The target is a (2Fe-2S)-binding protein from Betaproteobacteria. The site in question combines a loop rich in cysteine and glycine, a neighbouring helical surface and the end of the chain.

Target sequence: MPIVKFIDLEGAEHTVEAEIGQSVMQVGIANLVPDLVSECGGNCACASCHALVDEGWLDRLEPPQQLEADMLTCVQDYRSNSRLTCQIKMRPELDGLIVRVVNNGY

Starting antibody Fv: VH: QVQLVESGGGLVQPGGSLRLSCAASGFDLSRQVVSWVRQAPGKGLEWVSAIIGRGGSPYYADSVKGRFTISRDNSKNTLYLQMNSLRAEDTAVYYCARRGIRVGSFGAFDVWGQGTLVTVSS VL: QSALTQPASVSGSPGQSITISCTGTSSNIGGGNSVSWYQQHPGKAPKLMIYGVSNRASGVSNRFSGSKSGNTASLTISGLQAGDEADYYCSSVVANTAETVFGTGTKVEIK

The predicted pose of the binder on its target:
Amino acid sequence: MPIVKFIDLEGAEHTVEAEIGQSVMQVGIANLVPDLVSECGGNCACASCHALVDEGWLDRLEPPQQLEADMLTCVQDYRSNSRLTCQIKMRPELDGLIVRVVNNGY
Amino acid sequence: QVQLVESGGGLVQPGGSLRLSCAASGFDLSRQVVSWVRQAPGKGLEWVSAIIGRGGSPYYADSVKGRFTISRDNSKNTLYLQMNSLRAEDTAVYYCARRGIRVGSFGAFDVWGQGTLVTVSS
Amino acid sequence: QSALTQPASVSGSPGQSITISCTGTSSNIGGGNSVSWYQQHPGKAPKLMIYGVSNRASGVSNRFSGSKSGNTASLTISGLQAGDEADYYCSSVVANTAETVFGTGTKVEIK
């Protein structure tokens, strides 16, 4: 099973196993990674699952589709490595993916 | 104070055109999901169009696709709806509304204008 | 997308509870979709009451509660008051689209 490393707001690392086909958001929430939320259920209707993908992993991901790209222009602290984690599906090629949790506002 | 104010409604003949405006204050339209929602007299609410984010693509309901164009002028913090080839069934109050994208209102329209009436009649 | 189905009207006596149903499909209600509810008094813009299926919007009385089971969402109003007479609409975002769908609307009457 592929693994994902989440880096939380305090800098602590959470290395967790993912099932193929789970979204990165689902993996993080199921493993109780702090401050990673999904208010819209992962339907690309909100930006609450916004996180930063490690720059060494960006080119291994498919580019965001138009709706994700548009929603990303609305997030707090948008960066070139910003993604909506509900839109990233785990597959064997993503074994070792590194994701940094960010503060998405409240 | 967060506010949306629509204008530009009126009487127009079938086949005609009309441009609606929605002025926003208290928040930046370019970083939001902002939509037009209409309500025909005595009927329910119908989503018409949305524009998302700073340079986002426009999105349309099938009933208006090809006839309506949503746009935004960021320097005026104002949303527009250009309505062409108007039909009687386009008669409605048109609301401008913000759809929440953050915790506390996500997926829901948390700010509404008071609406502007468009009547399409010969 | 077809409108979400709501009863045309629901009535109750002052102080009682009523429930308004909102039925859709797995793509707009049943698939984990966020559901919201709006109250609209005559001549007024809609007001957000419930978001995210069950969360009350700021300033909304705890007499209003939302829930979902399968493809049906529900709004319950307890302790009915005269000010609750209005039209109520449910709404959801269609999965992975920019599209929002509204319910057909329910008139709440106090009798």

Numbering runs sequentially along each chain. Binder residues are marked VH or VL, and unmarked residues belong to the target. All structures and outcomes here are computed rather than measured, so real binding may differ.

At the start, VH V33, VH I52, VH R54, VH Y59 and VH I101 meet the helical stretch from D70 to C74. Other residues of CDR-H3 join VL along the loop from E39 to A45, while VH V103 reaches Y106.

## Mutant 1: VH Q32S

VH Q32, in CDR-H1, only grazes C74. With a shorter serine there, does the binder still hold onto the target as well as before?

Prediction: Yes, about as well, and the starting sequence remains our working design. Serine makes the same faint contact with C74, which suggests that neither side chain contributes much.

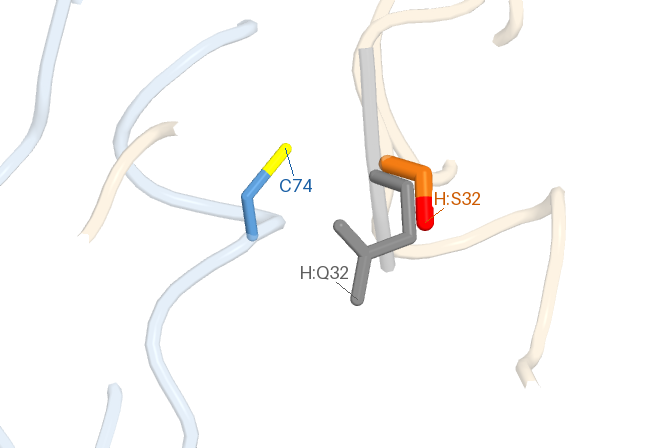
VH Q32S beside target C74, with the old side chain in gray, the new one in orange and target residues in blue. Here and below, any dashes link polar atoms that lie close in one sampled model; a bond that most other predictions lack is treated as absent in the text.

## Mutant 2: VH I52M/F106M

VH I52 in CDR-H2 rests against D70 and M71, and VH F106 in CDR-H3 against E39 and C40. How does a mutant with methionine at both positions compare with the working design?

Prediction: It probably underperforms, so both substitutions are dropped. VH M52 keeps both partners, but VH M106 loses C40. The backbone hydrogen bond to T73 passes from VH R54 to VH G53, and VH Y59 gains packing against D70. Meanwhile, VH V33 leaves M71 and VL N96 loses its bond to Q87. Flexible methionines may fit less snugly than the branched and aromatic originals, though we cannot assign the cost to either one.

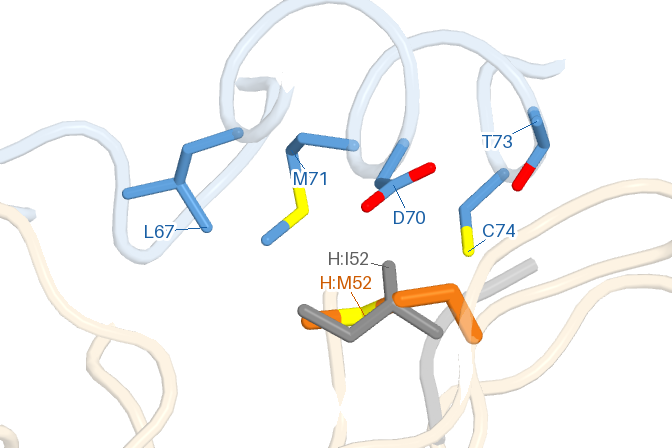
VH I52M with target L67, D70, M71, T73 and C74.

## Mutant 3: VL G32Y

VL G32, in CDR-L1, has no side chain and merely brushes C40, G41 and N43. How does a tyrosine here affect the thermodynamic favourability of binding?

Prediction: It goes up, and VL G32Y enters the working design. The ring lies against G41, G42 and N43. Next door, VL N33 now packs against C40 and forms a backbone-to-backbone hydrogen bond with it. VL S34 gains a bond to N43, while VL A95 loses contact with that residue. Glycines leave the target's backbone exposed, plausibly offering a good seat for a flat ring.

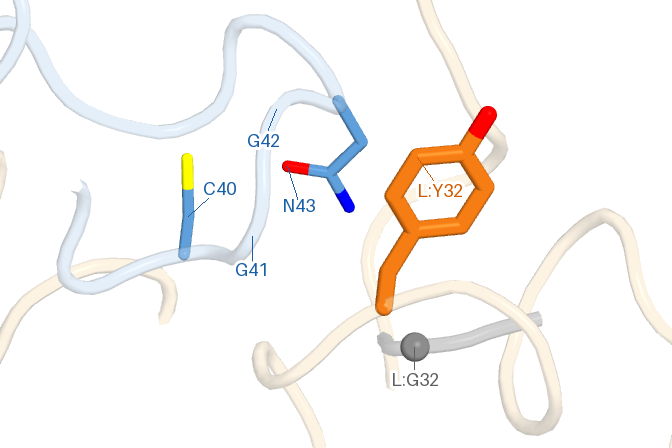
VL G32Y with target C40, G41, G42 and N43.

## Mutant 4: VH R102M

VH R102, in CDR-H3, makes only glancing contact with C74 and Y106. Does the binder hold on as well with methionine in its place?

Prediction: Yes, and even better, so we carry VH R102M forward. Methionine settles against A47, S48 and N104, and VH F106 picks up C46. An uncharged, pliable side chain probably tucks into this patch more easily than arginine, whose charge is costly to remove from water.

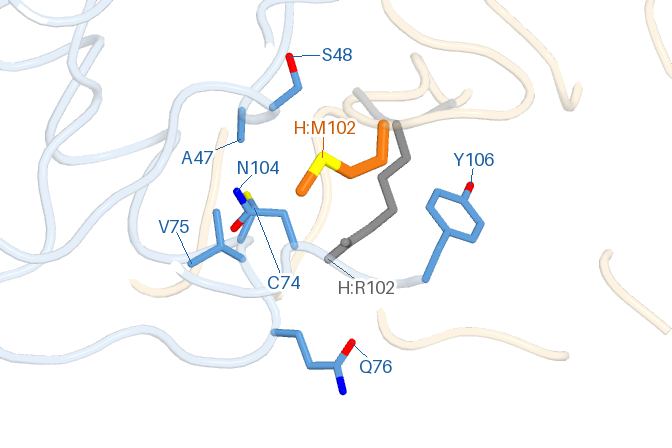
VH R102M with target residues including A47, S48, C74, N104 and Y106.

## Mutant 5: VH V103H/VL S34T

VH V103 sits against E39 and Y106, while VL S34 hydrogen-bonds to N43. What happens to the favourability of binding when they become histidine and threonine, respectively?

Prediction: It rises, and both substitutions are kept. Histidine retains valine's partners and adds a hydrogen bond to E39. Threonine preserves the bond to N43 and, with its extra methyl group, also packs against C40. VH R99 gains packing against A45 too. Each substitution seems to add something while doing the old job, but their contributions cannot be separated.

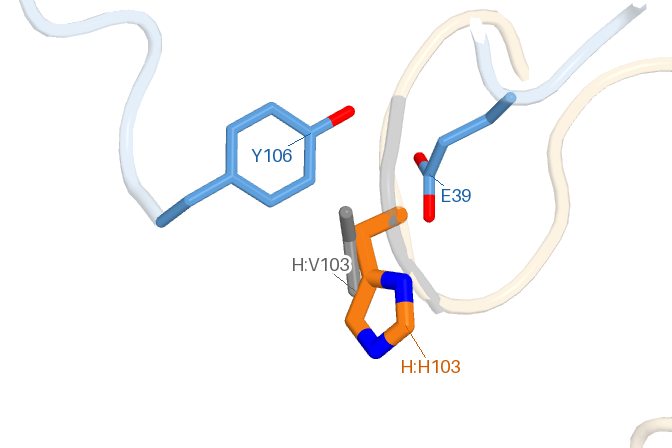
VH V103H with target E39 and Y106.

## Mutant 6: VH G104L

VH G104, in CDR-H3, has no lasting contact with the target. Does a mutant with leucine here hold on as well as the working design?

Prediction: Yes, about equally well, and glycine stays. The backbones of VH L104, VH S105 and VH F106 all gain hydrogen bonds to E39, and that of VL V93 bonds to N43. However, VH H103 gives up its side-chain bond and packing with E39, and VH S57 loses a bond to Q66. The gains and losses appear to cancel.

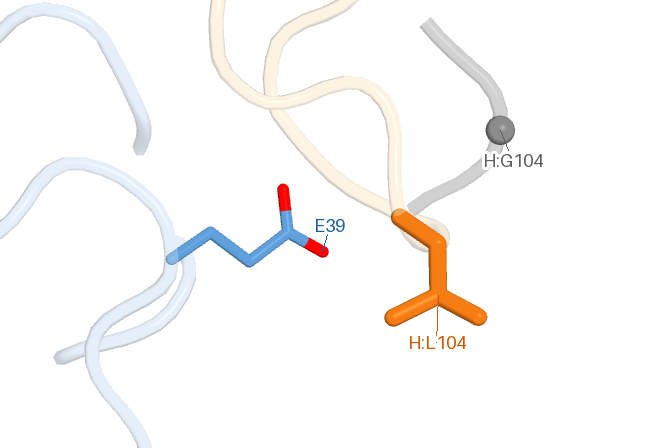
VH G104L with target E39.

## Mutant 7: VH G107D

VH G107, further along CDR-H3, lies just within reach of A45. How does an aspartate here measure up against the working design?

Prediction: It probably does worse and is set aside. Aspartate scarcely engages A45 either, and VH R99 stops packing against that residue. The added bulk or negative charge may disturb the arginine while offering the target nothing in return.

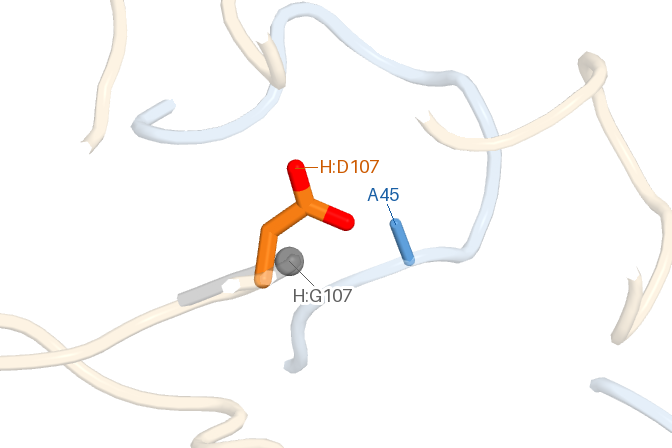
VH G107D with target A45.

## Mutant 8: VH Q32S

VH Q32 still only skims C74, but the design around it has changed. How does serine affect the favourability of binding in this setting?

Prediction: It is essentially unaffected, so glutamine remains. Serine again skims C74, and VH M102 picks up contact with S48. Two neutral results in different backgrounds strengthen the inference that this position is peripheral.

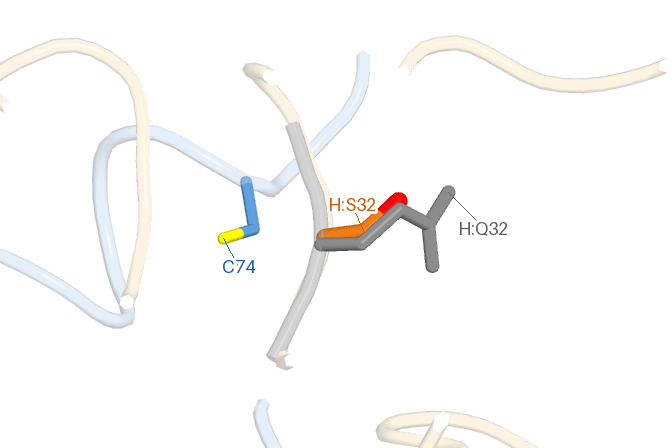
VH Q32S with target C74.

## Mutant 9: VH R54K

VH R54, in CDR-H2, leans on T73 and hydrogen-bonds to it through its own backbone. Is the target held as well with lysine here?

Prediction: Yes, much the same, and the working design keeps arginine. Lysine reproduces both interactions. This makes sense if a backbone bond and a long side chain are all that T73 requires.

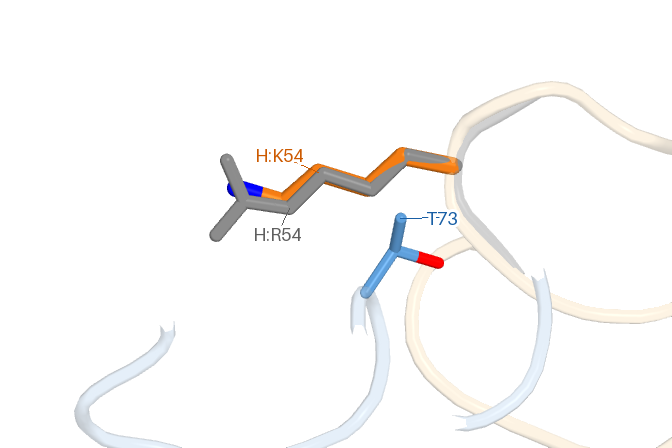
VH R54K with target T73.

## Mutant 10: VH Y59I/VL N96I

VH Y59 in CDR-H2 touches L67 and hydrogen-bonds to D70. VL N96 in CDR-L3 packs against N43, pairs with it backbone to backbone, and bonds to Q87. How does the binder fare with isoleucine at both positions?

Prediction: It probably underperforms by a wide margin, and neither substitution is kept. VH I59 has no steady partner, and VL I96 only brushes L67. VH R99 also loses its bond and packing with A45. New contacts form between VH S57 and Q66, VL V93 and N43, and VL A98 and L67, but do not compensate. Isoleucine's side chain cannot hydrogen-bond, so the pair likely removes polar anchors on both helix and loop.

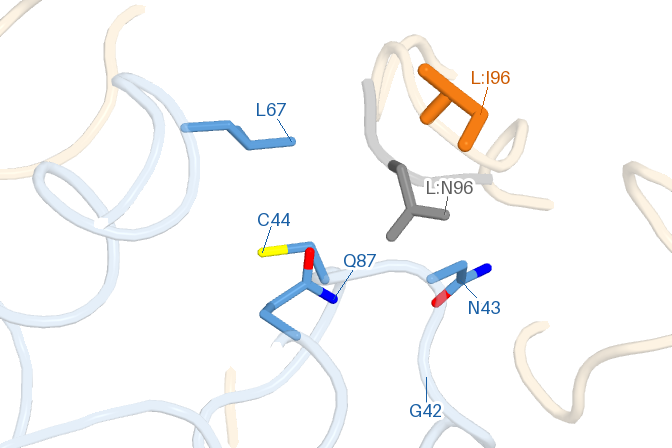
VL N96I with target G42, N43, C44, L67 and Q87.

## Mutant 11: VL Y32F

VL Y32 covers G41, G42 and N43. What does removing its hydroxyl, to give phenylalanine, do to the favourability of binding?

Prediction: It stays about the same, and tyrosine is retained. Phenylalanine covers the same residues, suggesting that the advantage over glycine comes from the ring.

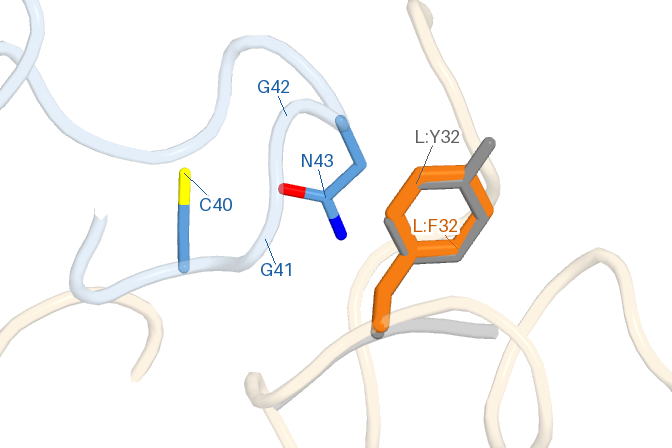
VL Y32F with target C40, G41, G42 and N43.

## Mutant 12: VL N55K

VL N55, in CDR-L2, makes no consistent contact with the target. Does the binder hold on as well when it becomes lysine?

Prediction: Yes, and better still, so VL N55K joins the working design. Lysine has no steady target contact either. Elsewhere, VH H103 trades its side-chain bond and packing with E39 for a bond to the backbone of N104 and packing against G105. An indirect effect of the added charge is possible, but the contacts do not show how lysine helps.

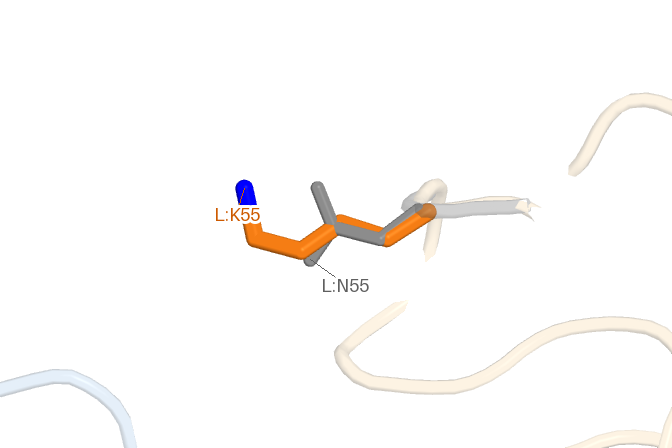
VL N55K, with no target residue near enough to be drawn.

## Mutant 13: VH S57T

VH S57, in CDR-H2, hydrogen-bonds to Q66 and D70. How does the threonine mutant compare with the working design?

Prediction: It probably matches it, and serine stays. Threonine packs against both residues but bonds only to D70. VH I52 also loses M71, and VH Y59 loses L67. The extra methyl group seems to buy local packing at a similar cost in other contacts.

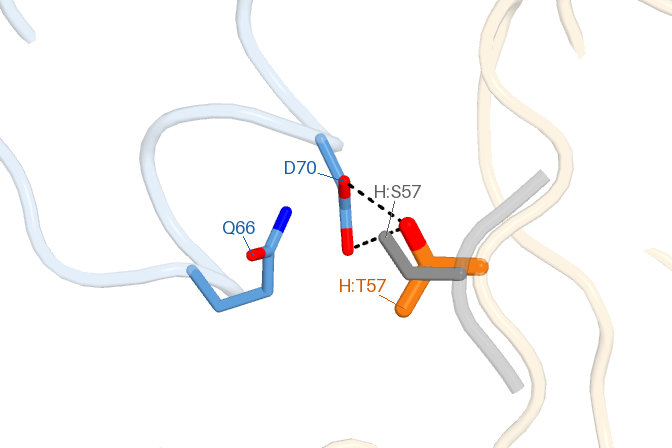
VH S57T with target Q66 and D70.

## Mutant 14: VH H103F

VH H103 now bonds through its backbone to E39 and Y106, and through its side chain to the backbone of N104. It also rests against G105 and Y106. How does phenylalanine here change the favourability of binding?

Prediction: It goes down, so we keep histidine. Only the packing against Y106 survives. An aromatic ring alone appears insufficient, probably because this spot rewards the hydrogen bonding that histidine's ring nitrogens allow.

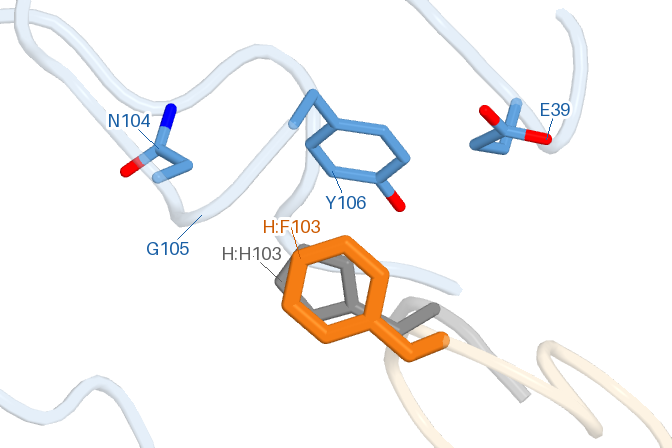
VH H103F with target E39, N104, G105 and Y106.

## Mutant 15: VH Y59N

VH Y59 lies against L67 and bonds to D70. Does the binder hold on as well with asparagine, a smaller polar residue?

Prediction: No, it holds on less well, and tyrosine remains. Asparagine makes no sustained target contact. VH S57 gains packing against Q66, but VH H103 loses its bond to N104 and its contact with G105. Both asparagine and the earlier isoleucine lose touch with the target here, which suggests that tyrosine's reach matters.

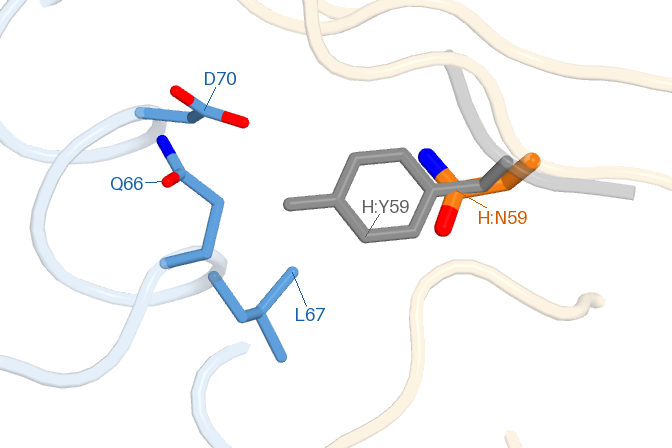
VH Y59N with target Q66, L67 and D70.

## The resulting design

The best design overall is mutant 12, which carries VH R102M/V103H and VL G32Y/S34T/N55K. It is predicted to be far better than the starting design, and its interface is modelled with confidence.

Final sequence: VH: QVQLVESGGGLVQPGGSLRLSCAASGFDLSRQVVSWVRQAPGKGLEWVSAIIGRGGSPYYADSVKGRFTISRDNSKNTLYLQMNSLRAEDTAVYYCARRGIMHGSFGAFDVWGQGTLVTVSS VL: QSALTQPASVSGSPGQSITISCTGTSSNIGGYNTVSWYQQHPGKAPKLMIYGVSKRASGVSNRFSGSKSGNTASLTISGLQAGDEADYYCSSVVANTAETVFGTGTKVEIK

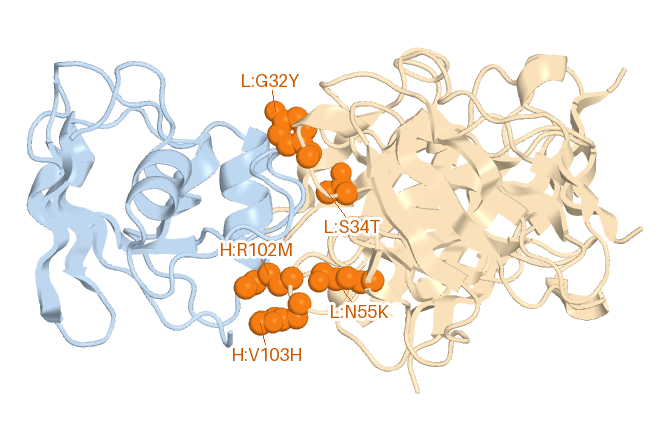
The whole final complex, with the target in pale blue, the binder in pale orange and side chains that differ from the start as orange spheres.

## What does this target want from a binder?

Along the target's loop, the predictions favour an aromatic ring at VL 32, either tyrosine or phenylalanine, over G41 to N43. Around it, the best design has VL T34 and VL N96 bonding to N43, VH R99 bonding to the backbone of A45, and VH F106 covering E39 and C40.

On the helical surface, they favour tyrosine at VH 59, which reaches both L67 and D70. A small hydroxyl-bearing residue suits VH 57, and arginine or lysine serves at VH 54. VH I52 and VH I101 supply hydrophobic packing around M71.

Near the target's C-terminus, they favour methionine over arginine at VH 102 and a hydrogen-bonding histidine at VH 103. Lysine is also preferred at VL 55, despite having no steady partner.

The predictions argue against shortening VH Y59, putting phenylalanine at VH 103 or placing aspartate at VH 107. They also disfavour the pair VH I52M/F106M and, most strongly, VH Y59I/VL N96I, which exchanges hydrogen-bonding side chains for purely hydrophobic ones.